A tryptophan in a loop was the most distinctive residue of the binding site on this target, a DUF3024 domain-containing protein from Pseudomonadota. Structures and outcomes alike were computed, not measured, with binding judged by how a structure prediction model scored each interface.

Target sequence: MAFSVLELKRWERDLDAFLARRRPPPSIRNELDVGYRIDKQSIEIVEIRPDWHDPGTMHERPFARITYVRSGSYWKLYWMRASLKWHSYEPQATTRHLSEALDAIDRDDYCCFFG

Starting minibinder, 76 residues: FLEEIRRNAEHGRRVLREAIRDRASAAALQNIYWRAQSNLRLLQYYVGNVEADPEVAEVADLIRRIQATIKRLLGE

Folding the sequences together gives this model.
């Protein structure tokens, strides 16, 4: 099930605040940027940079995934391991609010997201 | 700021060592390379002359060694 328009507006507010903290300066965003994309009931945080094989094309590489569980009104937080597979972020696997998951990503206590 | 980049670089070195031990794919090695590059680019932007301060230069060298190792493994 996709997010409603009202839900998207709420999530975008939290996501914009996170991006304000984590996006690199505008002058280098053609080399390195941070964004997000929404996939049904999941939000992926992505690194944006020129493609390895075709530098004229920008590539999105997800490094965090935050999935909403409607039945319990909570979020599950995942990180991408070196194997390129999603793994539960054990230090804080679930949060009540999206902002709490984004704060955990920003702190990155174990270098799982930016390391 | 420098502490964050240093932690990320040290983590990257550990991840690279494990990837070599486990004979990780080219895609996995490229991902490690790009994480290293992201940290290096931020360091260069915020510090400017990374060679002027020995502590900063040490972190930049660590990241560059990670990248050089990966390039060698990929045959580049």
């Amino acid at each position: 099930m996709a997010f409603s328009v009202l839900e998207l507006k709420r999530w975008e507010r939290d996501l914009d605040a996170f991006l304000a903290r984590r996006r690199p300066p505008p002058s280098i965003r053609n080399e390195l940027d941070v964004g997000y994309r929404i996939d049904k009931q999941s939000i992926e945080i992505v690194e944006i940079r020129p493609d390895w094989h075709d530098p004229g094309t920008m590539h999105e590489r997800p490094f965090a995934r935050i999935t909403y569980v409607r039945s319990g009104s909570y979020w599950k937080l995942y990180w991408m391991r070196a194997s390129l597979k999603w793994h539960s972020y054990e230090p804080q696997a679930t949060t009540r609010h999206l902002s709490e998951a984004l704060d955990a990503i920003d702190r990155d206590d174990y270098c799982c997201f930016f390391g | 700021f420098l502490e964050e980049i240093r932690r990320n670089a040290e983590h990257g070195r550990r991840v690279l060592r494990e990837a070599i031990r486990d004979r990780a794919s080219a895609a996995a090695l490229q991902n490690i390379y790009w994480r290293a590059q992201s940290n290096l680019r931020l360091l260069q932007y915020y510090v400017g002359n990374v060679e002027a301060d020995p502590e900063v230069a040490e972190v930049a060298d660590l990241i560059r060694r990670i990248q050089a190792t990966i390039k060698r493994l990929l045959g580049e």

The binder's second helix made most of the contacts, running from that tryptophan, target W52, past E47 and R49 to P25 and I28. Its first helix lay against the target's C-terminal tail, C111 to G115.

## Mutant 1: N31Y/R41K

The helix 2 pair N31Y/R41K was predicted to bind worse than the starting design. The tyrosine left target R61 for M80 and A82 while staying on L84. The lysine kept the salt bridge to target E31 but lost arginine's contact with I28, and binder W34 came off target W52. Either substitution could have been responsible.

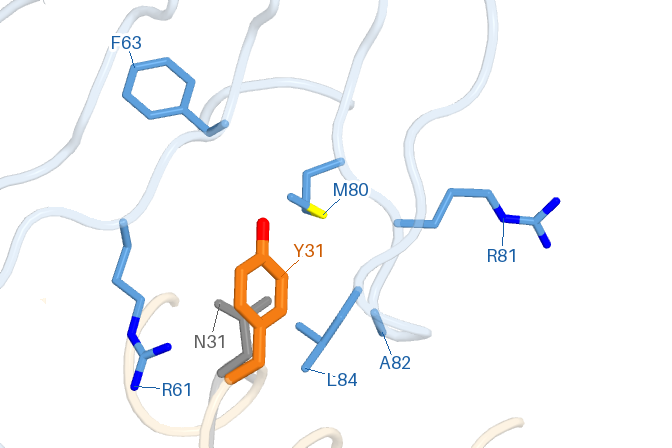
Binder N31Y near target R61, M80, A82 and L84, with the old side chain gray, the new one orange and target residues blue. These views use one predicted model apiece and draw its polar contacts as dashes; the text follows the consensus of the predictions, so the two can differ.

## Mutant 2: Y45H

Y45H, late in helix 2, was predicted to be neutral and was not kept. Histidine rested against target P25 and I28 as tyrosine had, suggesting that a smaller ring could cover this nonpolar patch.

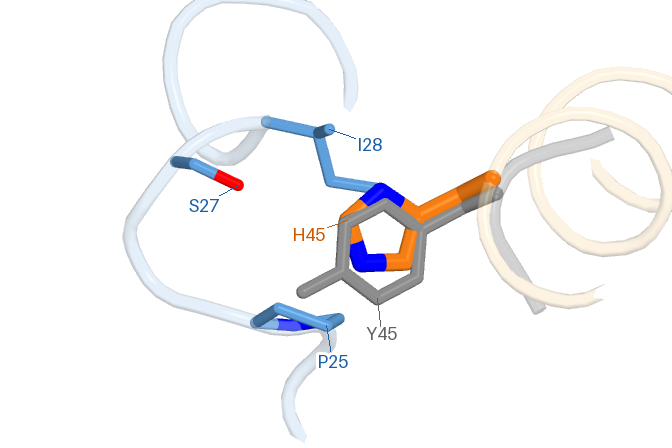
Binder Y45H beside target P25, S27 and I28.

## Mutant 3: R35K

The helix 2 substitution R35K was predicted to be tolerated, without displacing the incumbent. Arginine had formed a salt bridge with target E47, hydrogen-bonded to the F113 backbone and leaned on F114 and G115. Lysine retained only G115 and settled against the like-charged target R61, so the contacts did not explain the unchanged score.

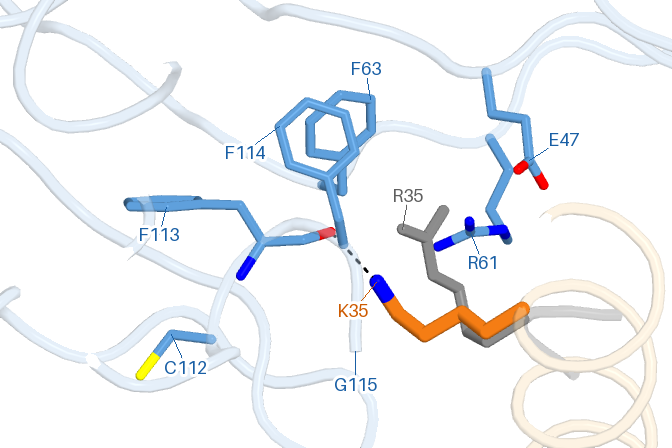
Binder R35K among target E47, R61 and C112 to G115.

## Mutant 4: N8D/L74K

N8D/L74K was expected to reduce affinity sharply. In helix 1, N8 had touched target F114 and G115, while L74 in helix 3 had met target W52. The mutant could not be placed reliably. An acid near the target's terminal carboxylate and the loss of a nonpolar partner for W52 were both plausible causes.

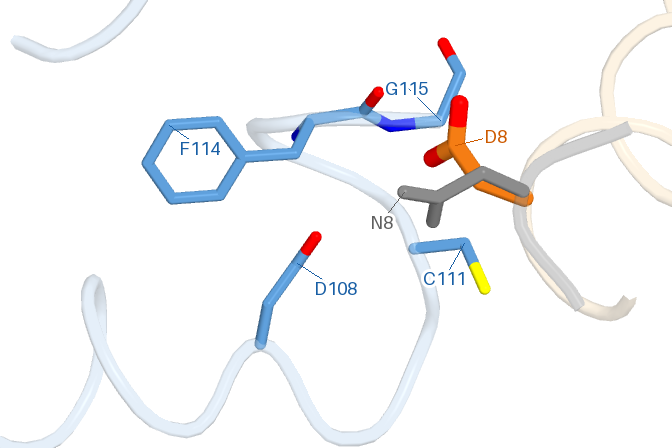
Binder N8D, overlaid on the earlier pose, with target D108, C111, F114 and G115.

## Mutant 5: A27F/R41I

By the score, A27F/R41I in helix 2 was inferior to the incumbent. Position 27 only grazed target L84 with either side chain. Isoleucine reached target L32 but gave up I28 and the E31 salt bridge, and binder Q30 and L74 lost target W52. The missing charge pair may have mattered, though neither substitution was tested alone.

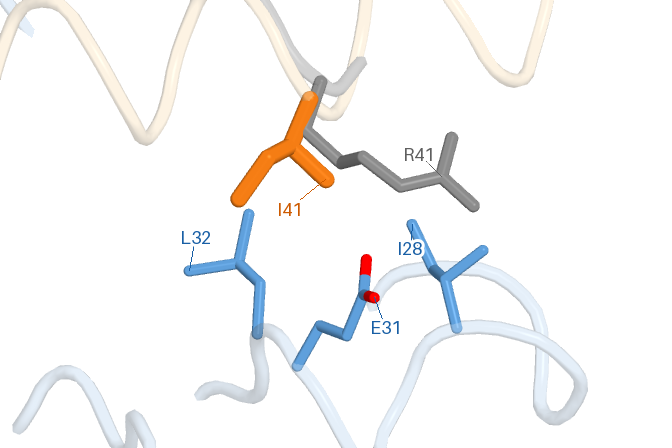
Binder R41I facing target I28, E31 and L32.

## Mutant 6: S38G

S38G, midway along helix 2, was predicted to be deleterious. Serine had sat against target L32 and hydrogen-bonded to E47 and R49, whereas glycine merely brushed L32. Packing also loosened between binder R41 and target E31, and between binder Y45 and target I28. Lost bonds and a more flexible helix probably both contributed.

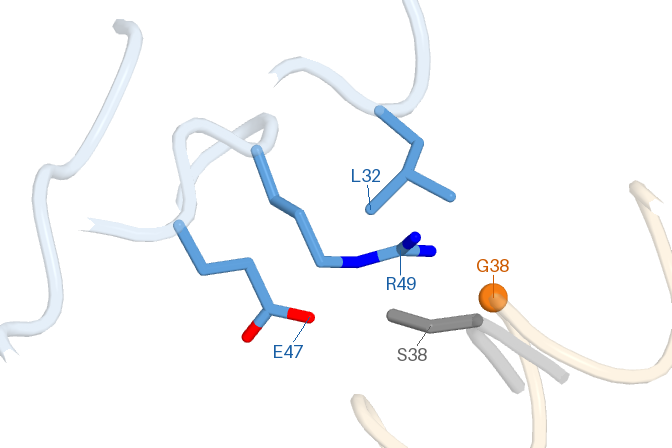
Binder S38G with target L32, E47 and R49.

## Mutant 7: Y46Q

Y46Q left predicted binding about the same, and the incumbent stayed. Glutamine dropped the tyrosine's contact with target P25 at the far end of helix 2, while binder H11 picked up target G115. This ring appeared dispensable.

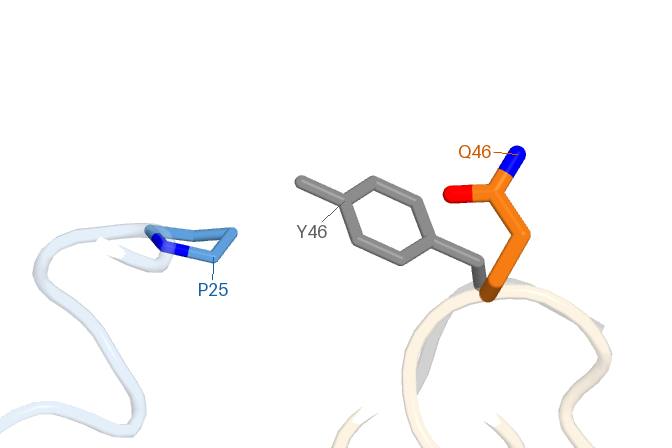
Binder Y46Q next to target P25.

## Mutant 8: N39I

N39I was predicted to be severely damaging. From helix 2, the asparagine had hydrogen-bonded to the backbone of target F114. Isoleucine, whose side chain cannot make that bond, scarcely reached F114 and G115. A new contact between binder R35 and target R61 evidently did not compensate.

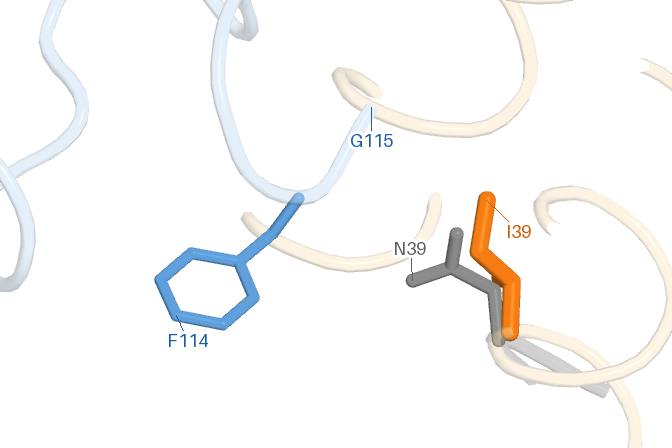
Binder N39I beside target F114 and G115.

## Mutant 9: N31F/E76M

N31F/E76M was predicted to be beneficial and became the incumbent. Where asparagine had touched target R61 and L84, phenylalanine spread across M80, R81, A82 and L84, a largely nonpolar patch suited to an aromatic ring. Binder I32 gained target A82, and binder H11 gained G115. At the binder's C-terminus, methionine lay against target W52, which glutamate had hardly reached, while binder L74 withdrew from it. Either substitution could have supplied the gain.

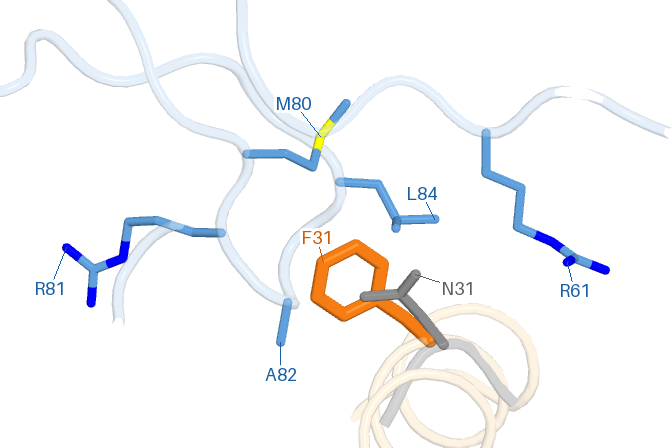
Binder N31F with target R61, M80, R81, A82 and L84.

## Mutant 10: N8R/F31E

N8R/F31E was predicted to bind far worse than the new incumbent. Arginine stayed on target F114 and G115 but brought its positive charge near R22. Glutamate formed a salt bridge with target R61 yet abandoned M80, R81 and A82, and binder I32 also lost A82.

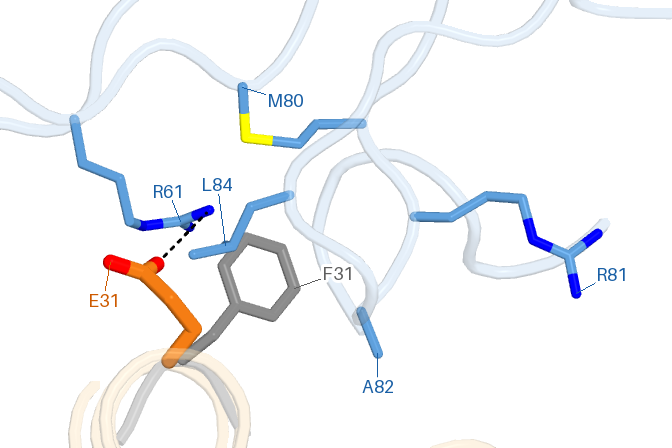
Binder F31E among target R61, M80, R81, A82 and L84.

## Mutant 11: N8R/F31Q

N8R/F31Q was far inferior by the score. Glutamine likewise retreated to target R61 and L84, binder I32 lost target A82, and binder R35 lost a backbone hydrogen bond to target C112. Negative charge at position 31 therefore could not explain both results. Lost aromatic packing could, but so could repulsion between the shared binder R8 and target R22.

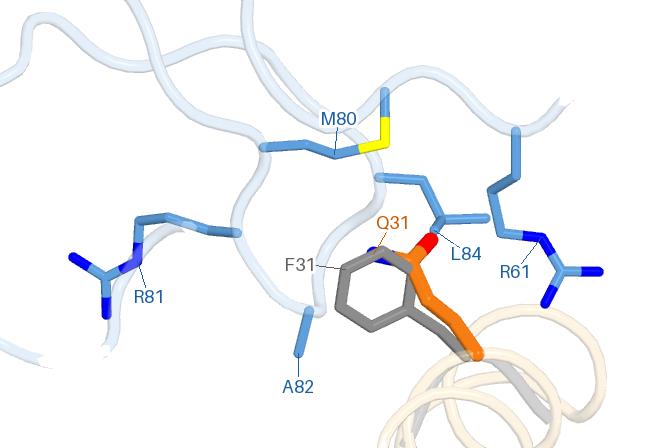
Binder F31Q near target R61, M80, R81, A82 and L84.

## Mutant 12: A28L

A28L, early in helix 2, was predicted to be strongly deleterious. Alanine had just touched target A82, and the leucine mutant had no dependable docking arrangement. There was probably too little room for a larger side chain.

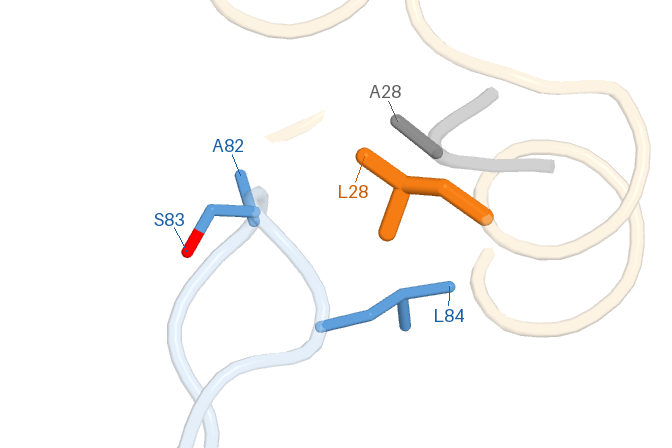
Binder A28L beside target A82, S83 and L84.

## Mutant 13: Y33N/Y46F

The helix 2 pair Y33N/Y46F was expected to reduce affinity greatly, and its placement was uncertain. In the incumbent, Y33 had no consistent target contact and Y46 lay on target P25. The earlier tolerance of Y46Q cast suspicion on Y33N, perhaps through a less stable helix, but the contacts offered no explanation.

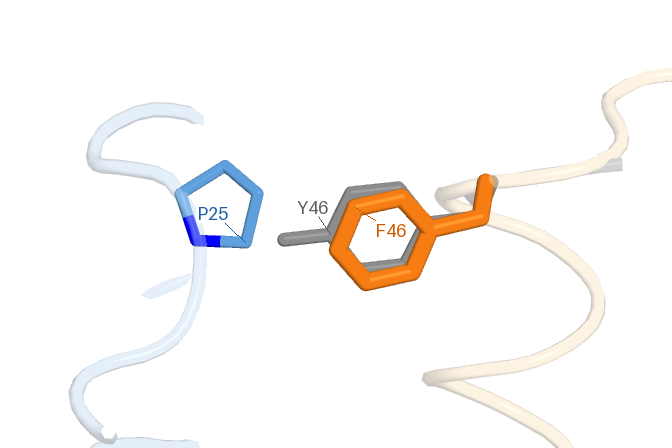
Binder Y46F, superimposed on the earlier pose, with target P25.

## Mutant 14: R7Y/Y45L

R7Y/Y45L was predicted to be highly damaging, leaving no trustworthy model of the complex. In helix 1, R7 had skimmed target D108, D109 and C111, while Y45 had covered target P25 and I28. Removing a positive charge near those acids, or a ring from that patch, could each have been costly.

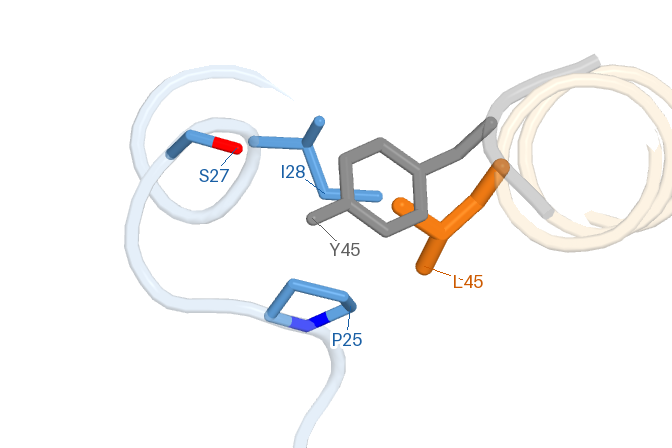
Binder Y45L, laid onto the earlier pose, with target P25, S27 and I28.

## Mutant 15: G12I

G12I was expected to enhance affinity and was carried forward. Glycine had made no lasting contact from helix 1, whereas isoleucine reached target G115. Binder L74 regained target W52, although binder N8 lost target F114. The new side chain plausibly filled a gap beside the tail and steadied the helix.

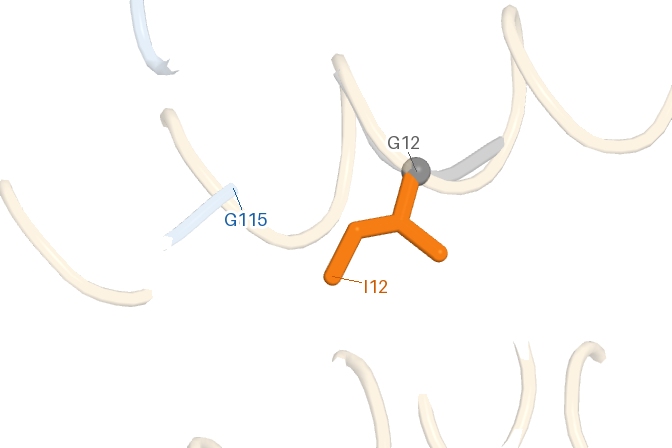
Binder G12I next to target G115.

## Mutant 16: R35I

R35I was predicted to bind much worse. In this incumbent, arginine had hydrogen-bonded to the backbone of target C112 and G115; with isoleucine, the binder's position was unresolved. Given the earlier tolerance of lysine, the site seemed to favor a long, positive side chain over a branched, nonpolar one.

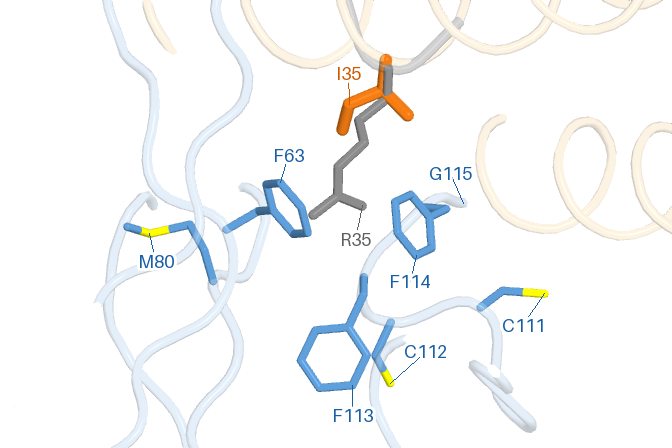
Binder R35I, overlaid on the earlier pose, with target F63, M80 and C111 to G115.

## Mutant 17: S38R

S38R was predicted to be neutral and was not adopted. Arginine gave up the hydrogen bonds to target E47 and R49 and approached the like-charged R22, but kept L32 and added F114. Binder F31 lost a contact with target R61. The extra packing may have offset the lost bonds, as glycine could not.

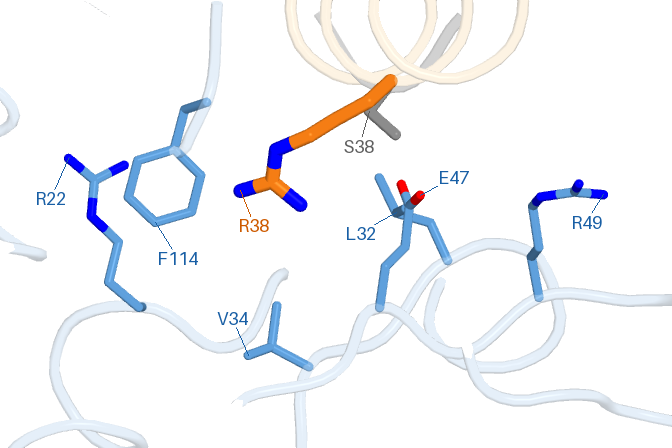
Binder S38R among target R22, L32, E47, R49 and F114.

## Mutant 18: Q30R/N49D

Q30R/N49D scored level with the incumbent, which remained in place. In helix 2, arginine lay against target W52 as glutamine had. Binder position 49, in a loop, made no persistent target contact in either form.

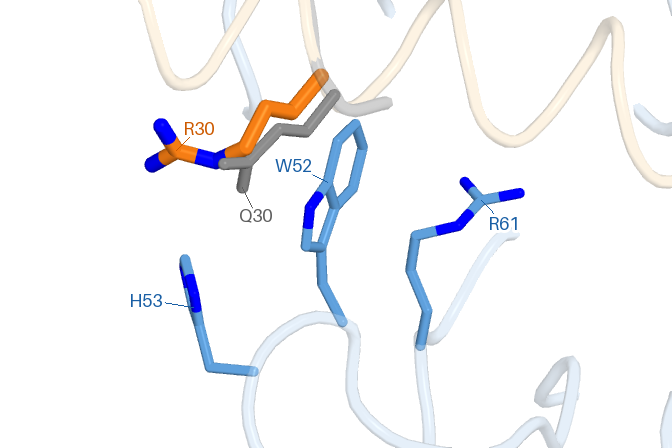
Binder Q30R with target W52, H53 and R61.

## Mutant 19: Q30R/W34N

Q30R/W34N, both in helix 2, was predicted to be advantageous and was kept. R30 stayed on target W52. Asparagine preserved the tryptophan's contacts with target R49 and W52 and added a hydrogen bond to R49, while binder R7 gained one to the backbone of target D108. The neutral Q30R/N49D result pointed toward the small polar residue at 34, although the two substitutions may have cooperated.

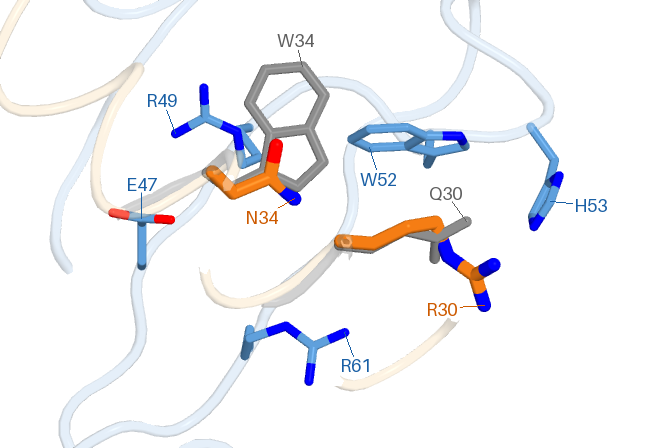
Binder Q30R/W34N near target E47, R49, W52 and H53.

## The resulting design

The best design, Mutant 19, carried G12I/Q30R/N31F/W34N/E76M. It was predicted to bind far better than the start, with a confidently modelled interface.

Final sequence: FLEEIRRNAEHIRRVLREAIRDRASAAALRFIYNRAQSNLRLLQYYVGNVEADPEVAEVADLIRRIQATIKRLLGM

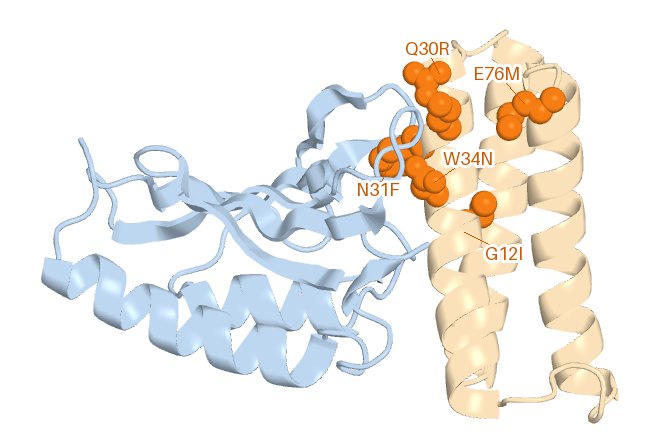
The whole final complex, with the target pale blue, the binder pale orange and side chains that differ from the start as orange spheres.

## What the target wanted

The predictions favored a binder that held the target's tail with both polar and nonpolar groups: asparagine at binder position 39 for the F114 backbone, a long cation at 35, and isoleucine at 12 against G115. Binder position 38 accepted hydrogen-bonding serine or the broader packing of arginine, while 45 tolerated histidine and 46 glutamine.

Evidence from paired substitutions was less direct. It favored binder F31 on the target's M80 to L84 patch, binder N34 against target R49, binder M76 on target W52, and keeping binder R41 opposite target E31.

The clearest things to avoid in the binder were bulk at 28, glycine at 38, and isoleucine at 35 or 39. Charges at 8 and polar replacements for F31 also accompanied large predicted losses, though neither was tested alone.